# Antibody recognition of a polar, tyrosine-rich site on a clostridial TIR domain

The site on this TIR domain-containing protein, from an unclassified Clostridium, mixed tyrosines with lysines, amides and exposed loop backbone. A binder had to cover aromatic rings while replacing the hydrogen bonds that nearby polar groups otherwise make with water.

Target: MIDIFLSYSSYDKFNINIMDDNLSPLSSKYNIWYYDQNSKITMEEVLEKLNYTDLFILVVSNYSLNSKYVQKEIDHAIQLTKEGQIRGLYSILIDKSIDISSDDRLPNYLKEKIFSVNSSVEISKIIEWIARDY

Starting antibody Fv: VH: QVQLVQSGAEVKKPGASVKVSCKASGYSFTDLVIHWVRQAPGQRLEWMGWITVNNGGTKYSQKFQGRVTITRDTSASTAYMELSSLRSEDTAVYYCAGPTSLEPLENTFAYWGQGTLVTVSS VL: DIQMTQSPSTLSASVGDRVTITCRASQSIDDDLAWYQQKPGKAPKLLIYDASTLYSGVPSRFSGSGSGTEFTLTISSLQPDDFATYYCQQGHSEPWTFGQGTKVEIK

Folding the sequences together gives this model.
């Protein structure tokens, strides 16, 4: 079963419907991990989850790109990709005002495989599309 | 620079509701996250909840047990906080405040409204 | 909820003094700590975020340190404008919580 780390800002939770049934059907096929804002786990514990991750998927918005937590997750995921642990890095753009190609907050590793969405339902379909090749 | 201007002071009876407004200017309203924080006289600050203006998504402090509702009107560049079933201990200054989506300051309050005093008395 | 405890509750000092305020979290909050200054009748003003990073426009006499559960705010040479109440705030886990405050008053 593929382990997926979904990196996002809590301010975007409504857009990605983490509390919605859209991600729930995928849990029978994939291990999808994402941070719970009510959790009291440390950043070290969050980064430890990445050590067992196959796919890193970033939900891109101004909020996620300006999040110190997301930036630490990105940095660690890139290092694990260079080491061969993480098999794929993907970006799902939920804010179309962002020009990803020119945005310095996003490393080049995460500019190579980008999807854009018009609705939160599309996020789960894109996750399934990505994961089927693994 | 973000400017937040709040509605004026209110006096309410126990059991009533209050709706405080927070008008934003000096930046694109849809790029803001607006938090609400209150301070009873002589007491510490207390976080109540937030709204992501872009999508209308909200999160509320469990303490307010469904009594708080945060909304926004994008055409008016205004966020609202409504607190229902008011009690005397809800007497406080209510602030709208926010992190900036432009800086790595999430969950930190860089800009603040001037505050709105809500007095709950019989 | 993560409890934030400040000490001292009140501090008397003179202009020019070095002032240190401490904040203790009931569990680790990494470096997710902010410091605010508040004067009577005014909204709080952000001084420090991420435990030690000075917010834009804040005088360099303010500094913050710490990680995990124990944090300090230091004013290296107290100025007349610095007599105020200071609050710490954790941004680690919901709900975001504040310390009870430290009032810095003139000796």
């Amino acid at each position: 079963m593929i382990d997926i780390f979904l990196s996002y800002s809590s301010y975007d939770k409504f857009n990605i419907n983490i509390m919605d049934d859209n991600l729930s059907p995928l849990s029978s096929k994939y291990n999808i991990w994402y941070y719970d804002q009510n959790s009291k786990i440390t950043m070290e514990e969050v980064l430890e989850k990445l050590n067992y991750t196959d796919l890193f998927i970033l939900v891109v918005s101004n909020y996620s790109l300006n999040s110190k937590y997301v930036q630490k997750e990105i940095d660690h995921a890139i290092q694990l990709t260079k080491e061969g642990q993480i098999r794929g890095l993907y970006s799902i753009l939920i804010d179309k005002s962002i020009d990803i190609s020119s945005d310095d907050r996003l490393p080049n590793y995460l500019k190579e495989k980008i999807f854009s969405v018009n609705s939160s339902v599309e996020i789960s379909k894109i996750i399934e599309w990505i994961a089927r090749d693994y | 620079q973000v400017q937040l201007v709040q509605s004026g002071a209110e006096v309410k009876k126990p059991g009533a509701s209050v709706k405080v407004s927070c008008k934003a200017s000096g930046y694109s309203f849809t790029d803001l996250v607006i938090h609400w924080v209150r301070q009873a006289p002589g007491q510490r600050l207390e976080w109540m909840g937030w709204i992501t203006v872009n999508n209308g998504g909200t999160k509320y402090s469990q303490k307010f047990q469904g009594r708080v509702t945060i909304t926004r009107d994008t055409s008016a560049s205004t966020a609202y906080m409504e607190l229902s079933s008011l009690r005397s201990e809800d007497t406080a200054v209510y602030y709208c405040a926010g992190p900036t989506s432009l800086e790595p300051l999430e969950n930190t309050f860089a800009y603040w409204g001037q505050g709105t005093l809500v007095t709950v008395s019989s | 909820d993560i409890q934030m405890t400040q000490s001292p509750s009140t501090l008397s000092a003179s202009v020019g003094d070095r002032v240190t305020i401490t904040c203790r979290a009931s569990q680790s909050i990494d470096d997710d700590l902010a410091w605010y200054q508040q004067k009577p009748g005014k909204a709080p003003k952000l001084l420090i975020y991420d435990a030690s990073t000075l917010y834009s426009g804040v005088p360099s006499r303010f500094s913050g340190s710490g990680s995990g559960t124990e944090f300090t705010l230091t004013i290296s040479s107290l100025q007349p404008d610095d007599f105020a109440t200071y609050y710490c705030q954790q941004g680690h886990s919901e709900p975001w919580t504040f310390g009870q405050g430290t009032k810095v008053e003139i000796k």

All complexes were modeled, so both structures and binding outcomes were predictions rather than measurements. Residues were numbered sequentially along each chain. Each design was compared with the parent, the best design up to that point.

## The heavy-chain loops and their surroundings

Predicted affinity fell sharply with heavy-chain N54V and E106V. V54 gained packing on target Y63. E106 had hydrogen-bonded to target S67 and packed on S67 and Y69, whereas valine only packed on K68 and Y69. Hydrogen bonds from heavy-chain T52 and light-chain G91 also disappeared, suggesting that nonpolar contact poorly replaced polar pairing.

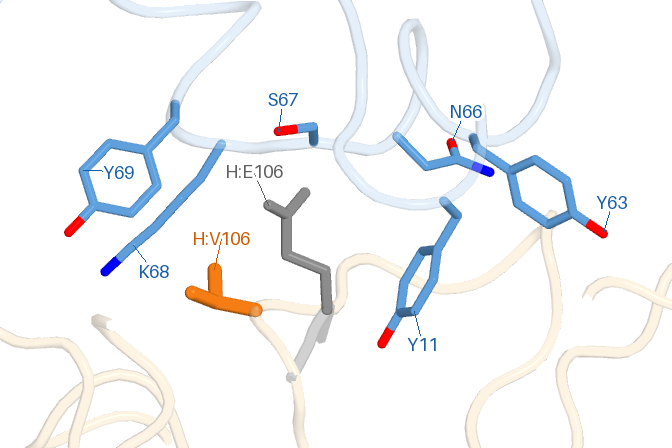
Heavy-chain E106V near target S67, K68 and Y69, with the old side chain gray, the new one orange and target residues blue. Each close-up shows one of several predicted models, with close polar atoms joined by dashes; the text counts only contacts that most of the models share.

Following heavy-chain D31H and N107R, the antibody was expected to bind less tightly. Position 31 remained peripheral. Arginine packed on target Y69 but gave up the asparagine's hydrogen bond to target Y11, perhaps being too long to make it. Light-chain G91 and E94 lost backbone hydrogen bonds as well.

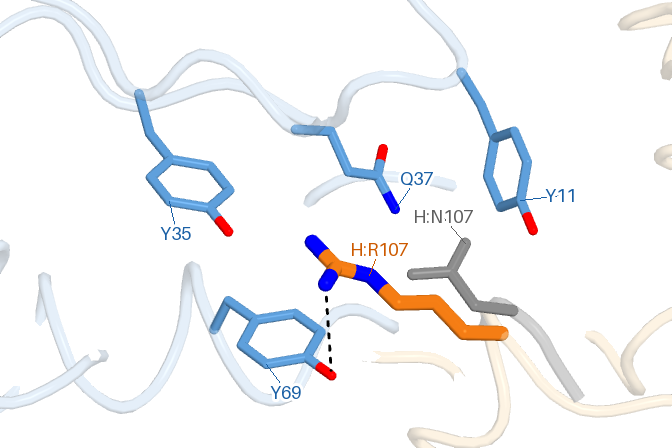
Heavy-chain N107R with target Y11, Y35, Q37 and Y69.

When heavy-chain G57L and light-chain D50G were modeled, the complex was strongly destabilized, and no reliable binding arrangement emerged. G57 had grazed target F14, while D50 had formed a salt bridge with target K68. Either crowding in CDR-H2 or the lost charge pair could have been responsible.

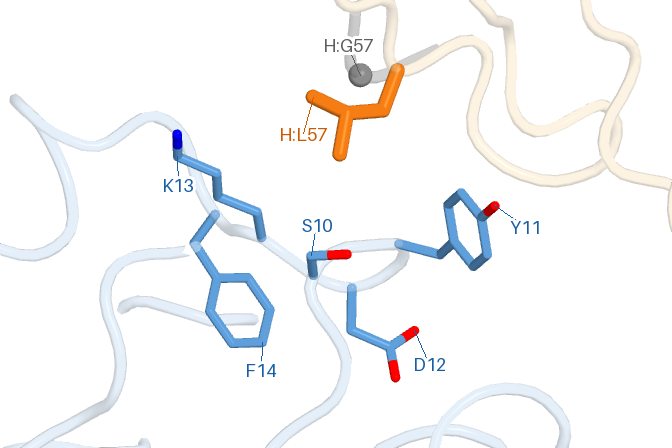
Heavy-chain G57L beside target Y11, D12 and F14.

Against the parent, heavy-chain V33L with G57P was predicted to lose heavily, again without a dependable placement. V33 had packed on target Y11 and Y63, where leucine may have been too large. Proline, which restricts the backbone, may also have distorted CDR-H2.

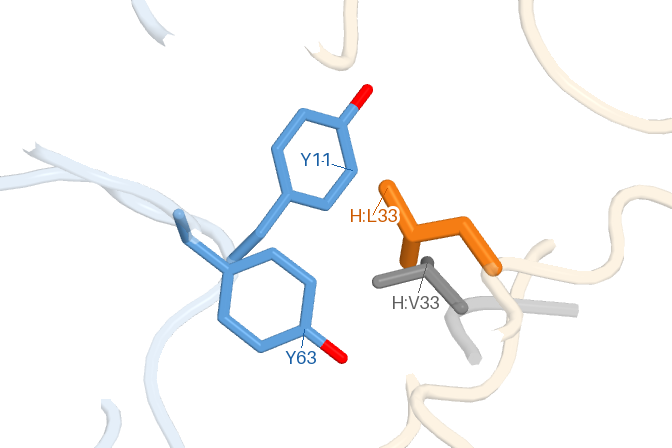
Heavy-chain V33L with target Y11 and Y63.

Computed affinity was severely compromised by heavy-chain D31Y and N55R. D31 had made only slight contact with target Y63, and N55 had hydrogen-bonded to target N15. Both replacements added bulk and arginine removed a compact amide partner, but the complex was too uncertain to show which mattered.

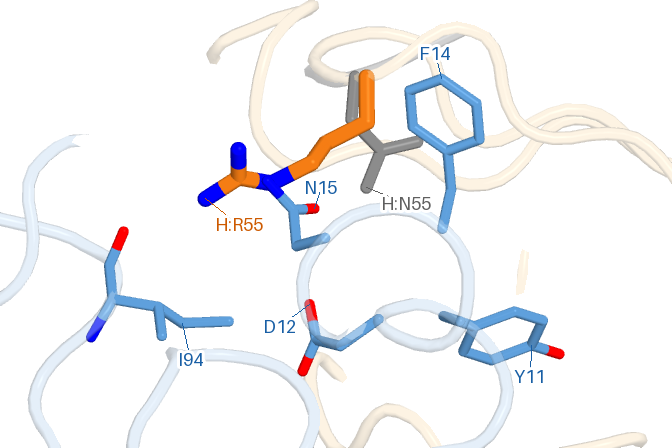
Heavy-chain N55R near target F14 and N15, with the variant laid onto the parent's pose.

With heavy-chain E106R and N107L, binding was expected to be far weaker, and the antibody could not be placed with confidence. The pair removed the side chains that had hydrogen-bonded to target S67 and Y11. It also reversed a charge near target K68, plausibly adding repulsion.

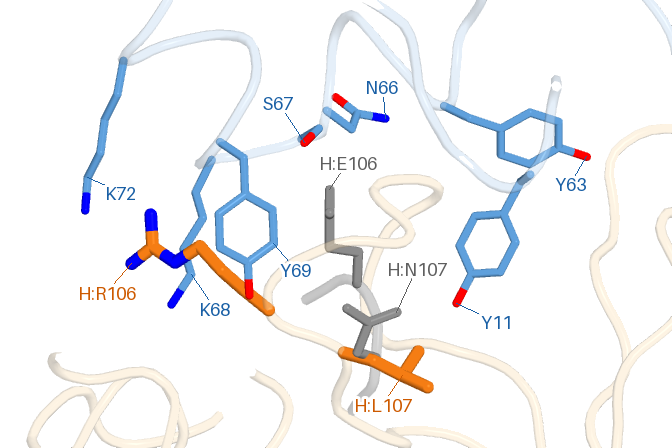
Heavy-chain E106R and N107L near target Y11, S67 and K68, with the variant laid onto the parent's pose.

## The light-chain edge and the heavy-chain rim

Modeling heavy-chain E103L with light-chain S93G left the complex about as stable as before. E103 had only brushed target N66, and leucine made no lasting contact. Glycine lost the serine's hydrogen bond to the target S39 backbone and its packing on K40. Light-chain Q27 and H92 gained hydrogen bonds to the target K40 backbone, which may have compensated.

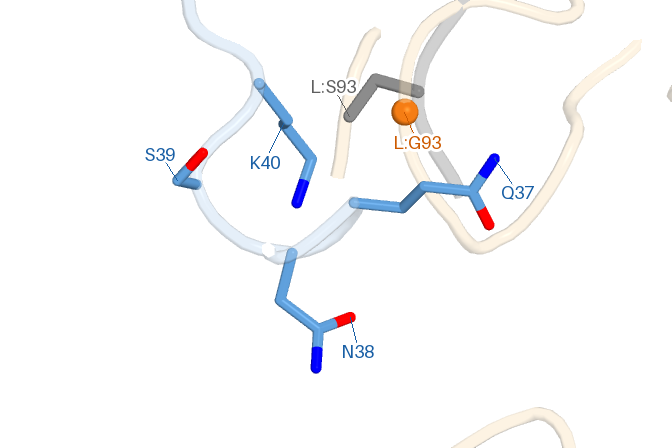
Light-chain S93G beside target Q37, S39 and K40.

Heavy-chain E106T with light-chain D30Q was predicted to lose to the parent. Threonine, though polar, did not keep the hydrogen bond to target S67, suggesting that reach or charge mattered. Glutamine gave up the aspartate's packing on target T42 and hydrogen bond to the M43 backbone. Light-chain packing on target K40 was also lost.

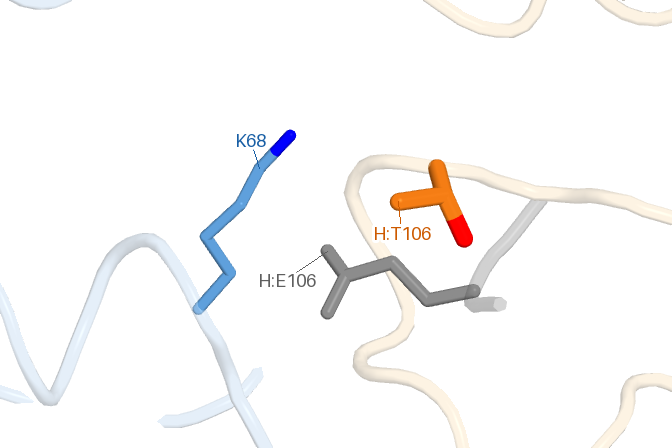
Heavy-chain E106T near target K68, with the parent laid onto the new pose.

Predicted affinity declined with heavy-chain G57V and E103T. Valine packed on target F14, and threonine made no persistent contact. However, heavy-chain T52 lost its hydrogen bond to the target Y11 backbone, and heavy-chain S101 its bond to target N66. The added side chain at 57 may have displaced the loops, although its effect was not isolated.

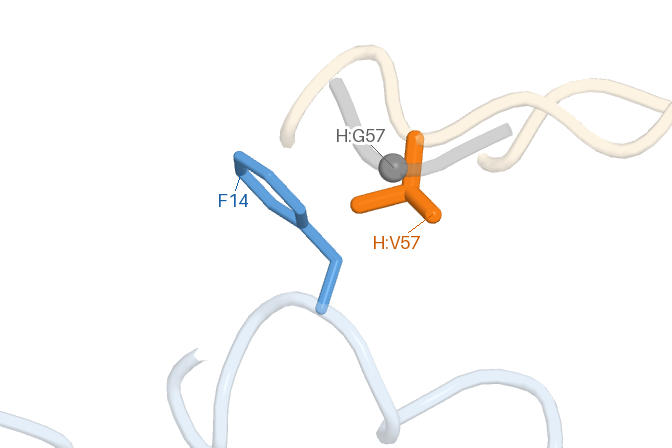
Heavy-chain G57V with target F14.

After heavy-chain P99S and light-chain S28E, the antibody was expected to bind about as tightly as the parent. Serine gave up the proline's packing on target Y11, while the longer glutamate in CDR-L1 packed on target T42. These changes may have offset each other, or both been minor.

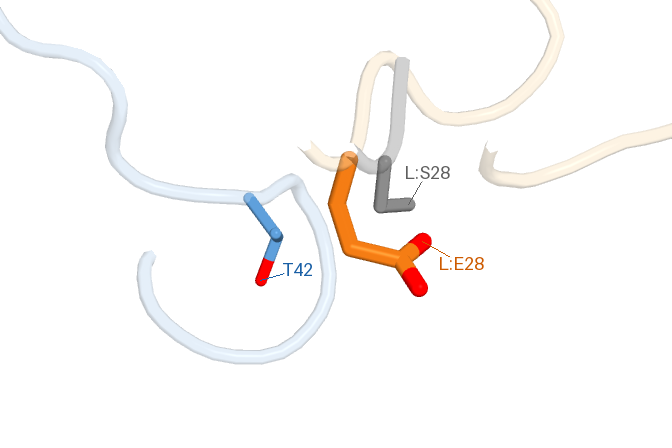
Light-chain S28E with target T42.

## Around target Y11, Y63 and the Q37 loop

The modeled complex was essentially unaffected in stability by heavy-chain H35V and S101L. Valine lost the histidine's hydrogen bond and packing with target Y11. Leucine packed on target N66 instead of Y63 and kept the backbone hydrogen bond to N66. New contacts, including light-chain W96 on target Y11 and heavy-chain L32 with target Y63, possibly made up the difference.

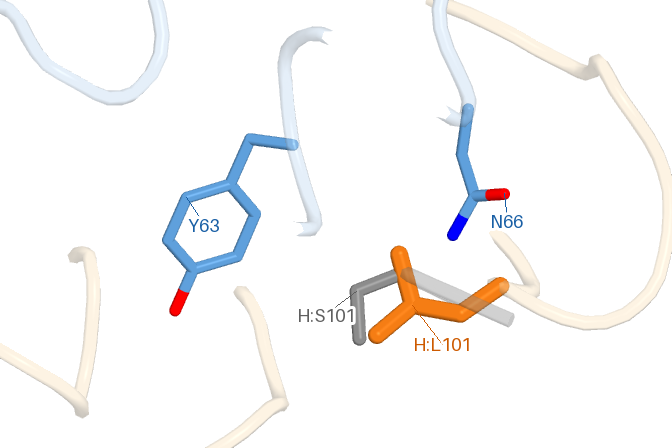
Heavy-chain S101L with target Y63 and N66.

Relative to the parent, heavy-chain G57L with light-chain S93R was predicted to lose by a wide margin and gave no trustworthy complex. Arginine replaced a serine that had packed on the positively charged target K40. Yet G57L had fared equally badly with a different partner, so leucine near target F14 was also suspect.

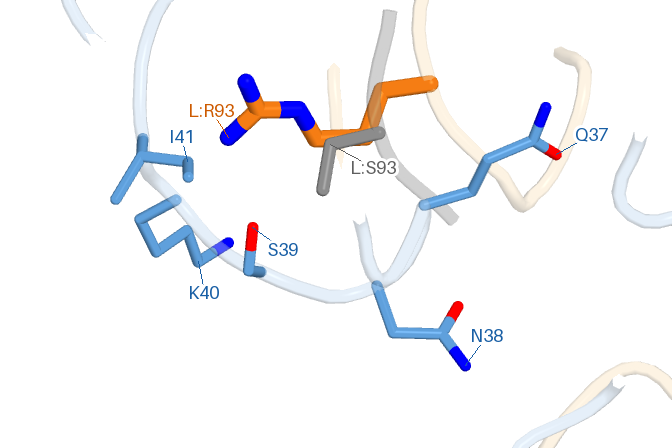
Light-chain S93R beside target Q37, S39 and K40.

Computed affinity dropped with heavy-chain W50E and S101N. Asparagine kept the backbone hydrogen bond to target N66 and packed on N62 and Y63. Glutamate lost the tryptophan's packing on target S10 and Y11, and heavy-chain H35 stopped packing on Y11 too. Replacing aromatic cover with a charge seemed the likelier cause.

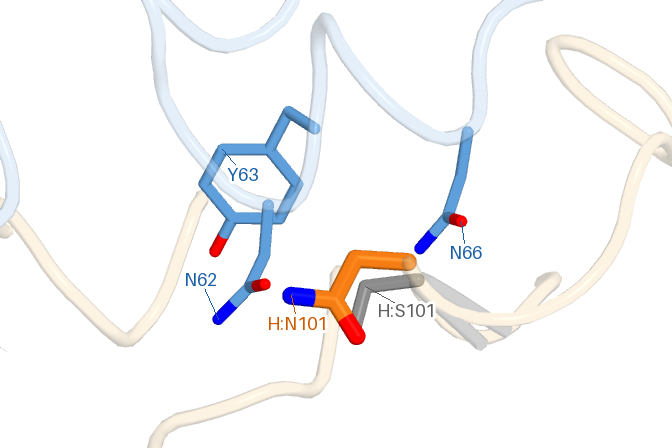
Heavy-chain S101N with target N62, Y63 and N66.

Following heavy-chain P99I and S101A, the antibody was expected to bind more tightly. Isoleucine packed on target Y11 as proline had. Alanine retained the packing on target Y63 and the backbone hydrogen bond to N66, so the serine hydroxyl appeared unnecessary. Light-chain G91 lost its hydrogen bond to target Y69, and the contacts did not explain the gain. Both substitutions were carried into the new parent.

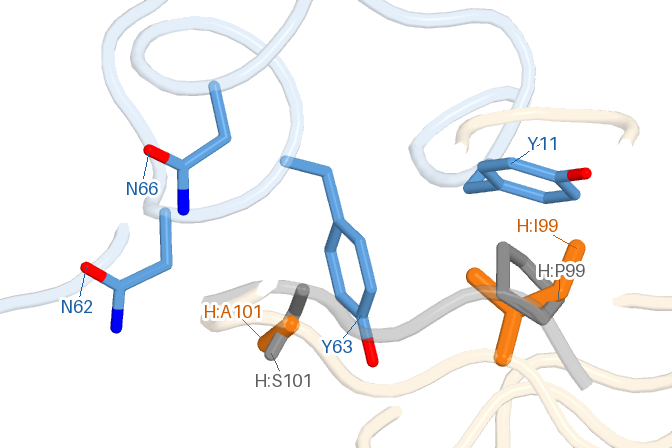
Heavy-chain P99I and S101A with target Y11, Y63 and N66.

When heavy-chain W50Y and light-chain E94A were modeled on that parent, the complex was greatly stabilized. Tyrosine still packed on target Y11, and it both packed on and hydrogen-bonded to Q37. Alanine kept the backbone pairing with target Q37, shifted its packing to N38 and gained a backbone hydrogen bond there. Heavy-chain N55 and K59 also gained contacts. Removing the glutamate may have opened Q37 to the tyrosine, and both substitutions were carried forward.

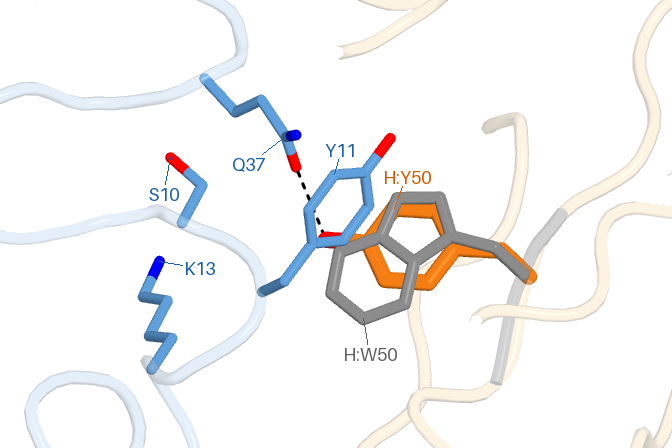
Heavy-chain W50Y with target S10, Y11 and Q37.

Against this updated parent, heavy-chain N107Y with light-chain A94N was predicted to lose. Tyrosine forfeited the hydrogen bond to target Y11 and only skimmed K68 and Y69. Asparagine at 94 packed on target Q37, as glutamate once had, and lost the N38 contacts. Heavy-chain Y50 and light-chain W96 stopped packing on Q37, consistent with competition for that space.

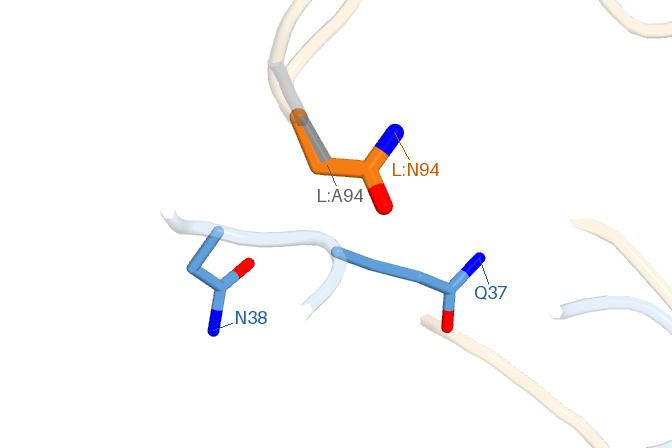
Light-chain A94N with target Q37 and N38.

## The interface as a whole

The best design carried heavy-chain W50Y, P99I and S101A with light-chain E94A. It was predicted to bind far better than the starting antibody, with a confidently modeled interface.

Final sequence: VH: QVQLVQSGAEVKKPGASVKVSCKASGYSFTDLVIHWVRQAPGQRLEWMGYITVNNGGTKYSQKFQGRVTITRDTSASTAYMELSSLRSEDTAVYYCAGITALEPLENTFAYWGQGTLVTVSS VL: DIQMTQSPSTLSASVGDRVTITCRASQSIDDDLAWYQQKPGKAPKLLIYDASTLYSGVPSRFSGSGSGTEFTLTISSLQPDDFATYYCQQGHSAPWTFGQGTKVEIK

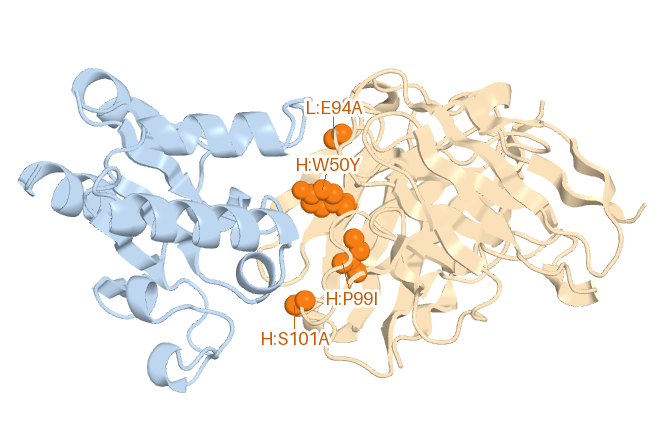
The final complex, with the target pale blue, the antibody pale orange and side chains differing from the start as orange spheres.

Because substitutions came in pairs, preferences at single positions remained inferences. Around target Y11 and Y63, the predictions favored compact nonpolar residues at heavy-chain 33, 99 and 101, although I99 was not among the final contacts. They also favored heavy-chain tyrosine at 50, spanning target Y11 and Q37, alongside a small residue at light-chain 94 that paired with the Q37 loop through its backbone.

The favored polar partners were heavy-chain N107 for target Y11, heavy-chain E106 for target S67 and heavy-chain N55 for target N15. Light-chain D31, D32 and D50 complemented the charge of target K68, and light-chain D30 bonded to the target M43 backbone. Heavy-chain 35 and 103 and light-chain 28 appeared more tolerant.

The predictions disfavored replacing heavy-chain G57, E106 or N107, since every design that did so lost ground. They also argued against a carboxylate at heavy-chain 50, arginine beside the target's lysines, and extra packing gained at the expense of established hydrogen bonds.